Nanobody design against a DUF4440 domain-containing protein

Target sequence: MNADEKAVADVLNQYEAALNASSTRAVMLLYADDGVFMPQHFQSSVGAEAIRSAYDIVFDAIQLTVKFAVQEIRQLSPDWVVARTNSAGSVKIHATGESKAEANQELFLFQKVAGTWKIARYAFSTTNPAAV

Starting nanobody, numbered sequentially along the chain: DVQLQASGGGSVQAGGSLRLSCVASQNIQFTEYLGWYRQVPGSQRERVALIPIFVEFYAGSVEGRFTISRDNAKNSIYLQMNNLKPEDSAVYYCRAKRKLDYWGQGTQVTVSS

All structures and binding outcomes here come from a prediction model, and none has been measured in an assay.

1. If you make E56->T in the starting nanobody, which is the first reference, predicted binding stays put. In the binder's CDR2, E56 hydrogen bonds to target K100 through its backbone. Threonine keeps that bond and adds another to the same lysine, while binder I53 loses touch with target A61. The extra bond brings no net benefit, and the change is not kept.

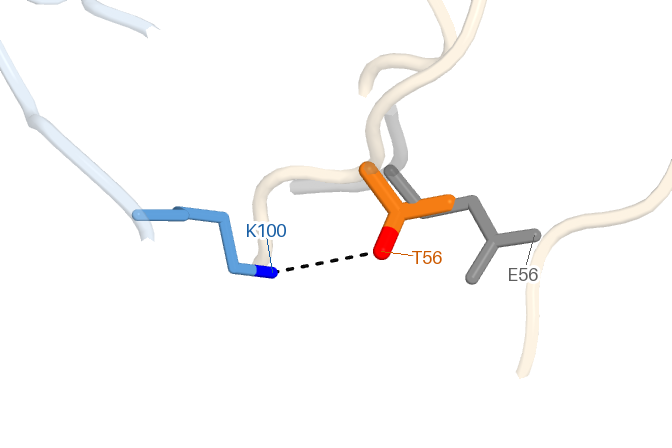
Binder change E56->T beside target K100, with the old side chain in gray, the new one in orange and target residues in blue. In every panel, a dashed line is a polar contact in that particular model; the text goes by what most predictions agree on, which may be fewer bonds.

2. The model output for I53->T is impaired binding. In the reference, this CDR2 isoleucine rests against V58 and A61, two nonpolar residues of a target helix. The model cannot place the candidate reliably, so there are no new contacts to compare. Threonine is shorter and carries a hydroxyl, which probably makes it a poor cover for this greasy surface. I53 stays.

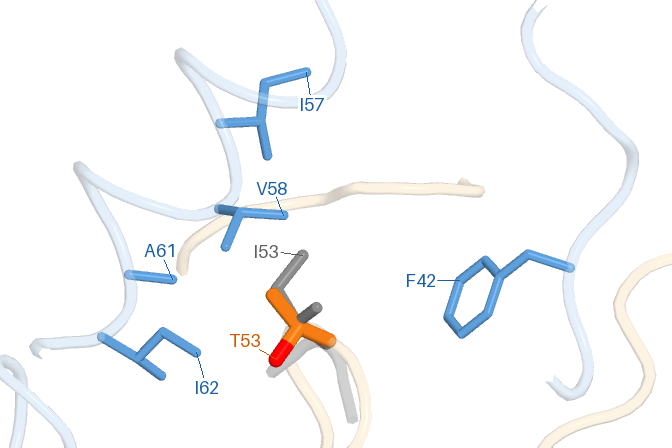
Binder change I53->T, with target F42, I57, V58, A61 and I62.

3. E32->R leaves predicted affinity about as it is. In CDR1, E32 touches target A61 and sits close to the like charge of target D60. Arginine removes that pairing, lies against D60 and hydrogen bonds to its backbone, but gives up the A61 contact. The charges look better matched, yet the candidate does not pull ahead, and the reference is unchanged.

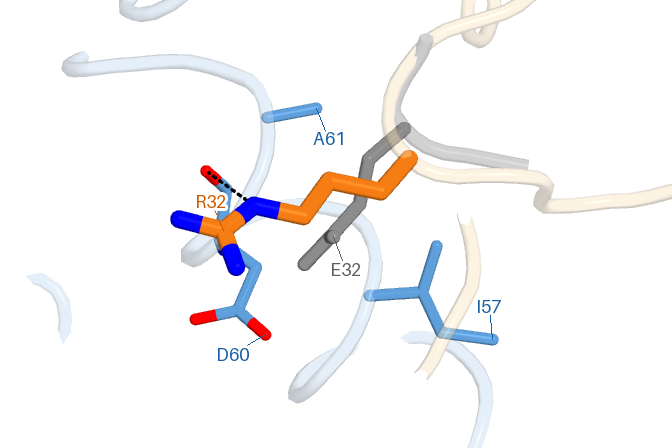
Binder change E32->R, with target I57, D60 and A61.

4. With E32->Y, I53->Y and E56->D together, the binder is predicted to underperform the reference by a wide margin. The original residues meet target D60 and A61, V58 and A61, and K100, respectively. The candidate has no dependable binding pose. Two bulky rings may crowd the same stretch of target helix, but the loss cannot be assigned to any one change. All three are dropped.

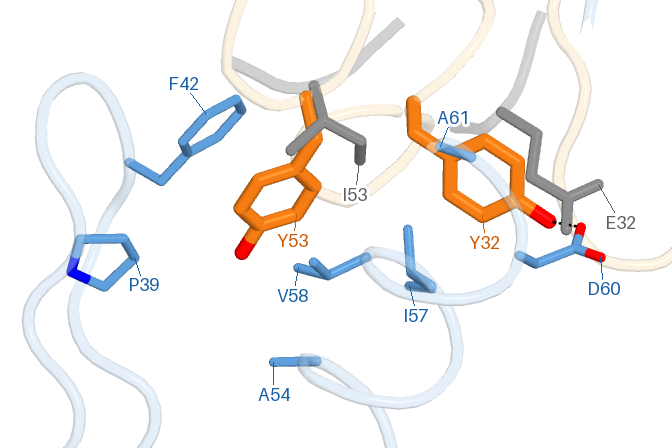
Binder changes I53->Y and E32->Y, with target P39, F42, A54, I57, V58, D60 and A61.

5. If you make R98->G, predicted binding holds roughly level. R98, in the binder's CDR3, leans on target I57, whereas glycine makes no lasting contact with the target. Binder F30 also loses target V58, and binder I53 loses target A61. Removing the whole side chain at so little cost suggests that R98 is peripheral. With nothing gained, the change is set aside.

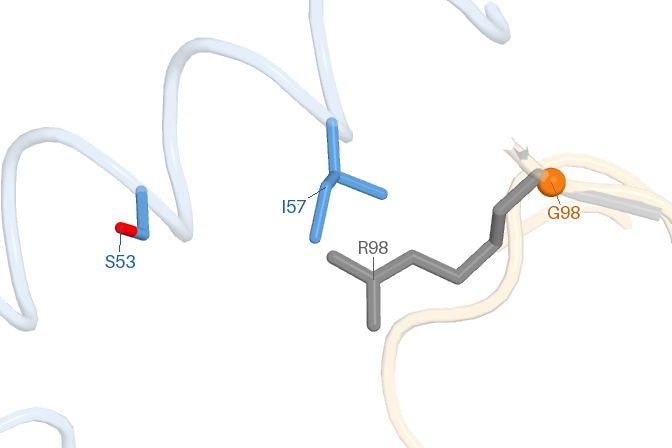
Binder change R98->G, with target S53 and I57.

6. For F54->Y, the model reports weaker binding. This CDR2 phenylalanine sits among target P39, F42, V58 and F124, a thoroughly hydrophobic group. Tyrosine adds only a hydroxyl, yet the model no longer settles on a pose. The likely reason is that the site has no room for the extra atom, or no partner to repay burying a polar group. F54 is retained.

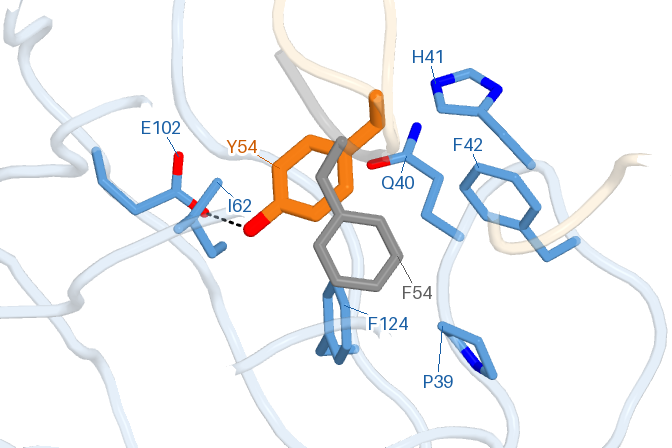
Binder change F54->Y, with target P39, Q40, H41, F42, I62, E102 and F124.

7. E56->G makes little difference to predicted affinity. The binder's backbone hydrogen bond to target K100 survives without any side chain. Elsewhere, binder R47 gains a salt bridge to target E98, and binder L50 and P52 meet target I93. In exchange, binder F30 and F54 lose target V58, and binder I53 loses target A61. Together with candidate 1, this suggests that the glutamate side chain contributes little. The reference stands.

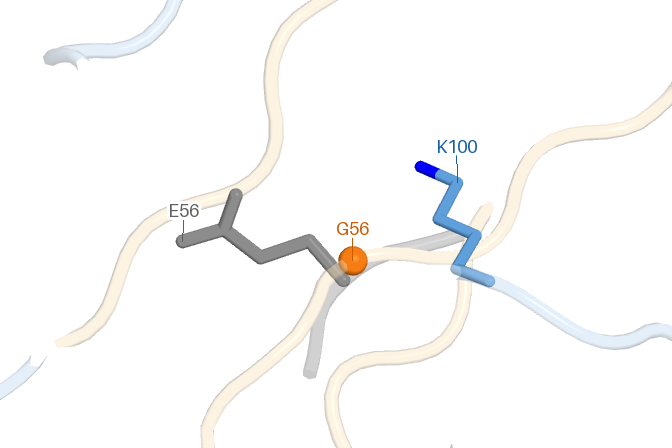
Binder change E56->G, with target K100.

8. As long as Q29->N, E56->W and R98->F are all included, the binder is expected to trail the reference. In CDR1, Q29 lies against target F42 and Q43 and hydrogen bonds to the Q43 backbone. The other two positions meet target K100 and I57. The candidate's pose is too uncertain to read. Asparagine may be too short for the bond, or the new rings may fit badly, and this combination cannot tell those explanations apart. None is kept.

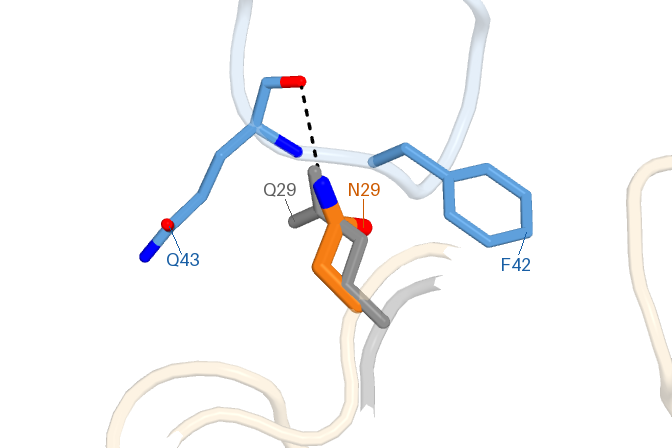
Binder change Q29->N, with target F42 and Q43.

9. If you make Q29->F, predicted binding stays about where it is. The ring still touches target F42, but the contact and hydrogen bond with target Q43 disappear. Next door, binder F30 loses target A54 and V58. Aromatic contact with F42 may offset these losses, or the Q43 bond may simply be worth little. The reference keeps Q29.

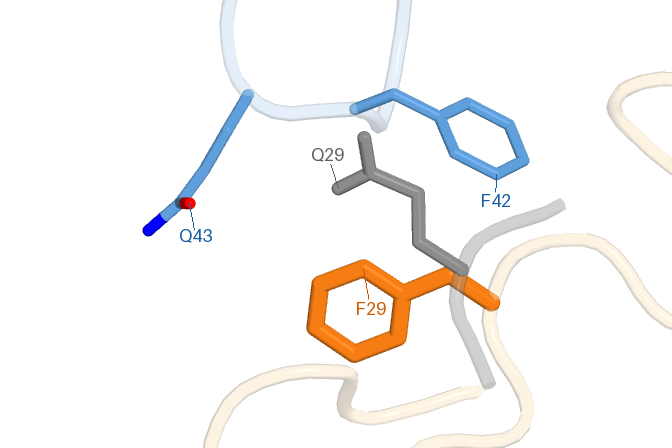
Binder change Q29->F, with target F42 and Q43.

10. The model output for P52->A is greatly improved binding. In CDR2, proline only grazes target A61 and I93, while alanine settles against I93. The larger difference appears in CDR1, where binder Y33 now touches target A61 and hydrogen bonds to the backbones of target A61 and A95. Binder R98 lets go of target I57. Removing the rigid proline ring plausibly lets the loops seat differently, so much of the benefit may come through Y33. This candidate becomes the reference.

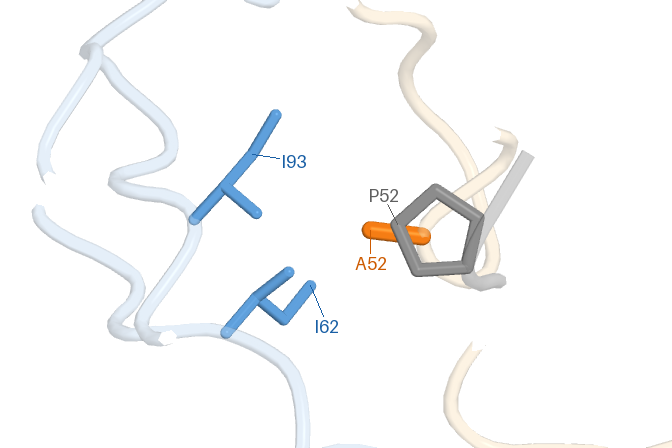
Binder change P52->A, with target I62 and I93.

11. On the A52 background, E32->R leaves predicted affinity essentially unchanged. This time arginine replaces the like-charge pairing with a salt bridge to target D60, and it also touches target A61. Binder Y33 and F57 gain target I93, and binder R47 bridges to target E98. Meanwhile, binder R47 and F57 lose target T96, and binder V55 loses I93. The salt bridge may be too exposed to water to add much, or the other shifts may cancel it. The change is not adopted here.

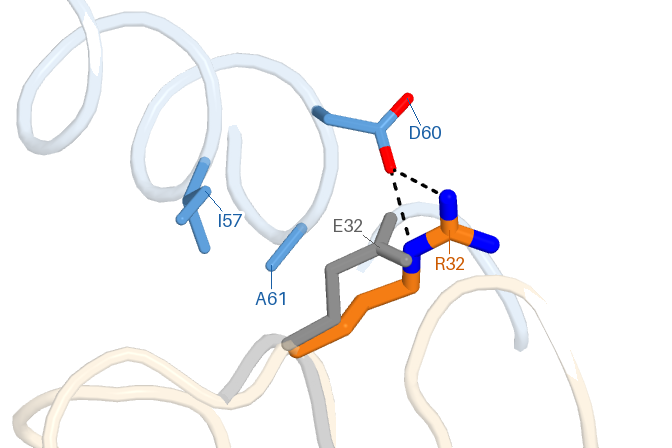
Binder change E32->R in the A52 design, with target I57, D60 and A61.

12. With F30->V included, the binder is predicted to fall far behind the reference. This CDR1 phenylalanine spans target P39, F42, A54 and I57, whereas valine reaches only I57. Binder F54 also loses P39, binder E32 loses target D60, and binder R47 loses target T96. New contacts with target I93 and E98 do not make up the difference. Valine is hydrophobic too, so the problem is probably that it leaves much of the site unfilled. F30 stays.

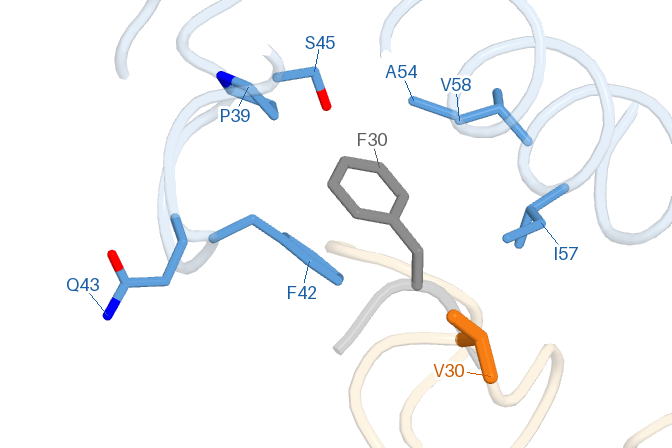
Binder change F30->V, with target P39, F42, Q43, S45, A54, I57 and V58.

13. If you make F30->W, predicted binding goes up. Tryptophan keeps the phenylalanine's contacts with target P39, F42, A54 and I57, and extends to target F37 and V58. The shifts around target I93, T96 and E98 match those of candidate 11, where there is no net gain, so the larger ring is the likelier cause. Valine, phenylalanine and tryptophan do progressively better here, as expected of a roomy hydrophobic site. The reference now carries A52 and W30.

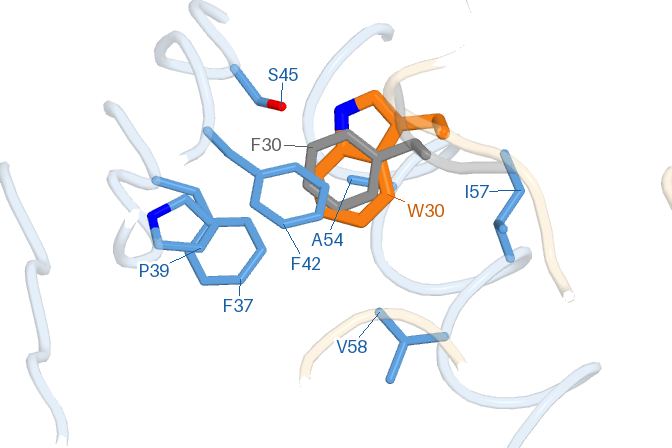
Binder change F30->W, with target F37, P39, F42, S45, A54, I57 and V58.

14. For Q29->E, E32->R and F57->D together, the model reports improved binding. E29 keeps the glutamine's contacts with target F42 and Q43, including the bond to the Q43 backbone. R32 turns the like-charge pairing with target D60 into a salt bridge. In CDR2, D57 retains the phenylalanine's contacts with target I93, E98 and K100 but loses S99, and it forms a salt bridge with K100 despite the nearby negative charge of E98. Elsewhere, binder R47 trades its E98 bridge for target T96, binder V55 regains I93, binder Y33 loses I93, and binder I53 loses target A61. Better charge matching is a plausible explanation, but no single change can be credited, and E32->R alone is neutral on earlier backgrounds. All three enter the reference.

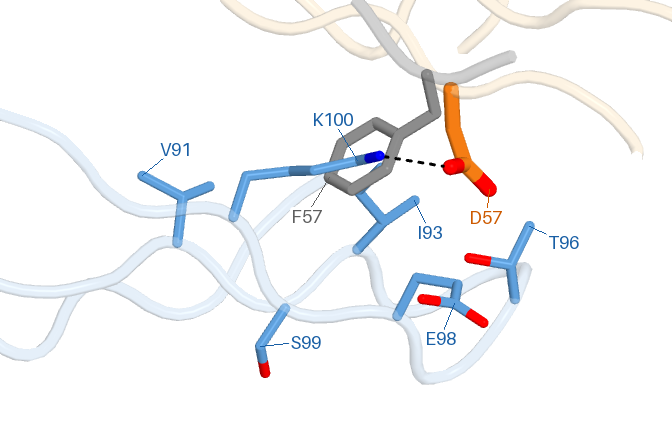
Binder change F57->D, with target V91, I93, T96, E98, S99 and K100.

15. Y33->F weakens predicted affinity. The binder's ring still lies against target A61 and A95, but without the hydroxyl, the hydrogen bonds to their backbones are gone. Binder I53 regains A61, which does not compensate. Because the ring contacts persist, the comparison points to the hydroxyl as the useful feature and supports the reading of candidate 10. Y33 is retained.

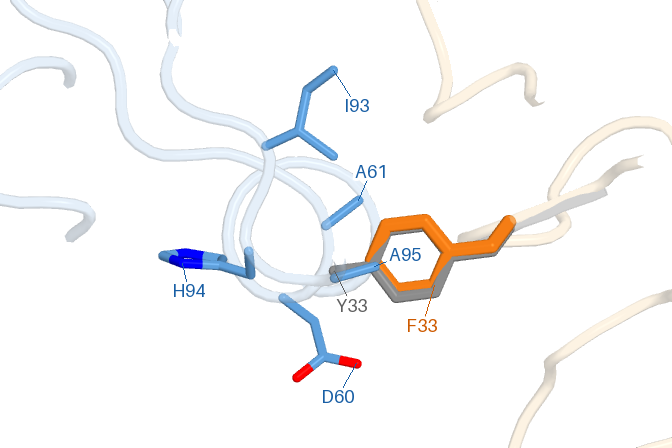
Binder change Y33->F, with target D60, A61, I93, H94 and A95.

16. As long as I53->A is included, the binder is expected to underperform the reference. The binder's isoleucine covers target I57 and V58. Alanine keeps V58 and touches target I62 but loses I57, and binder D57 moves off target E98. Alanine and threonine both fall short at this position, which suggests that it needs nonpolar bulk as well as the absence of a polar group. The change is dropped.

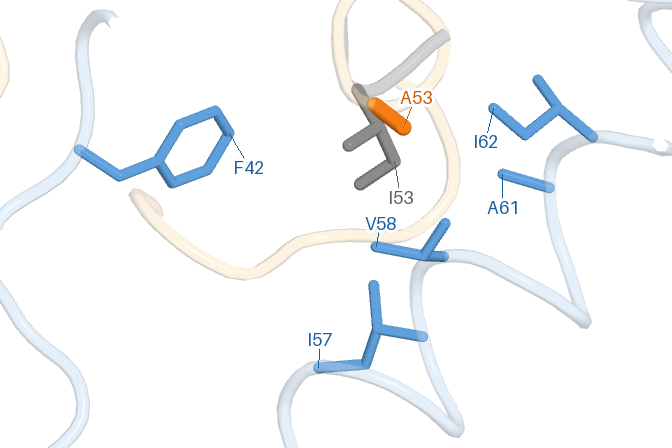
Binder change I53->A, with target F42, I57, V58, A61 and I62.

The best design overall is candidate 14, which carries Q29->E, F30->W, E32->R, P52->A and F57->D. It is predicted to bind far better than the starting nanobody, and the model is confident in its interface.

Final sequence: DVQLQASGGGSVQAGGSLRLSCVASQNIEWTRYLGWYRQVPGSQRERVALIAIFVEDYAGSVEGRFTISRDNAKNSIYLQMNNLKPEDSAVYYCRAKRKLDYWGQGTQVTVSS

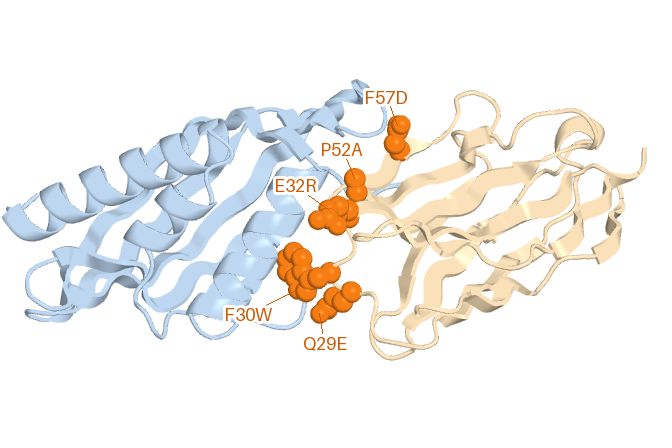
The whole final complex, with the target in pale blue, the binder in pale orange and the side chains that differ from the start as orange spheres.

The predictions favor a binder whose CDR1 and CDR2 fill the hydrophobic surface formed by target P39, F42, A54, I57, V58 and F124. That means a large aromatic at binder position 30, with tryptophan the best of those tried, phenylalanine at 54 and isoleucine at 53. They also favor tyrosine at 33, bonded to the backbones of target A61 and A95. Alanine at 52 appears to permit that arrangement and, with binder V55, covers target I93.

Around this core, the predictions favor E29, R32 and D57 as a set, with R32 facing target D60 and D57 facing target K100, although their separate contributions are unresolved. Binder positions 56 and 98 tolerate losing their side chains, and 29 accepts phenylalanine, so these look less important. The changes to avoid are shrinking 30 or 53, adding a hydroxyl at 54, removing the hydroxyl at 33 and restoring proline at 52. Both combinations that introduce a pair of new aromatic rings also fare poorly in the model, so extra bulk is best placed where the target appears to have room, as it does opposite position 30.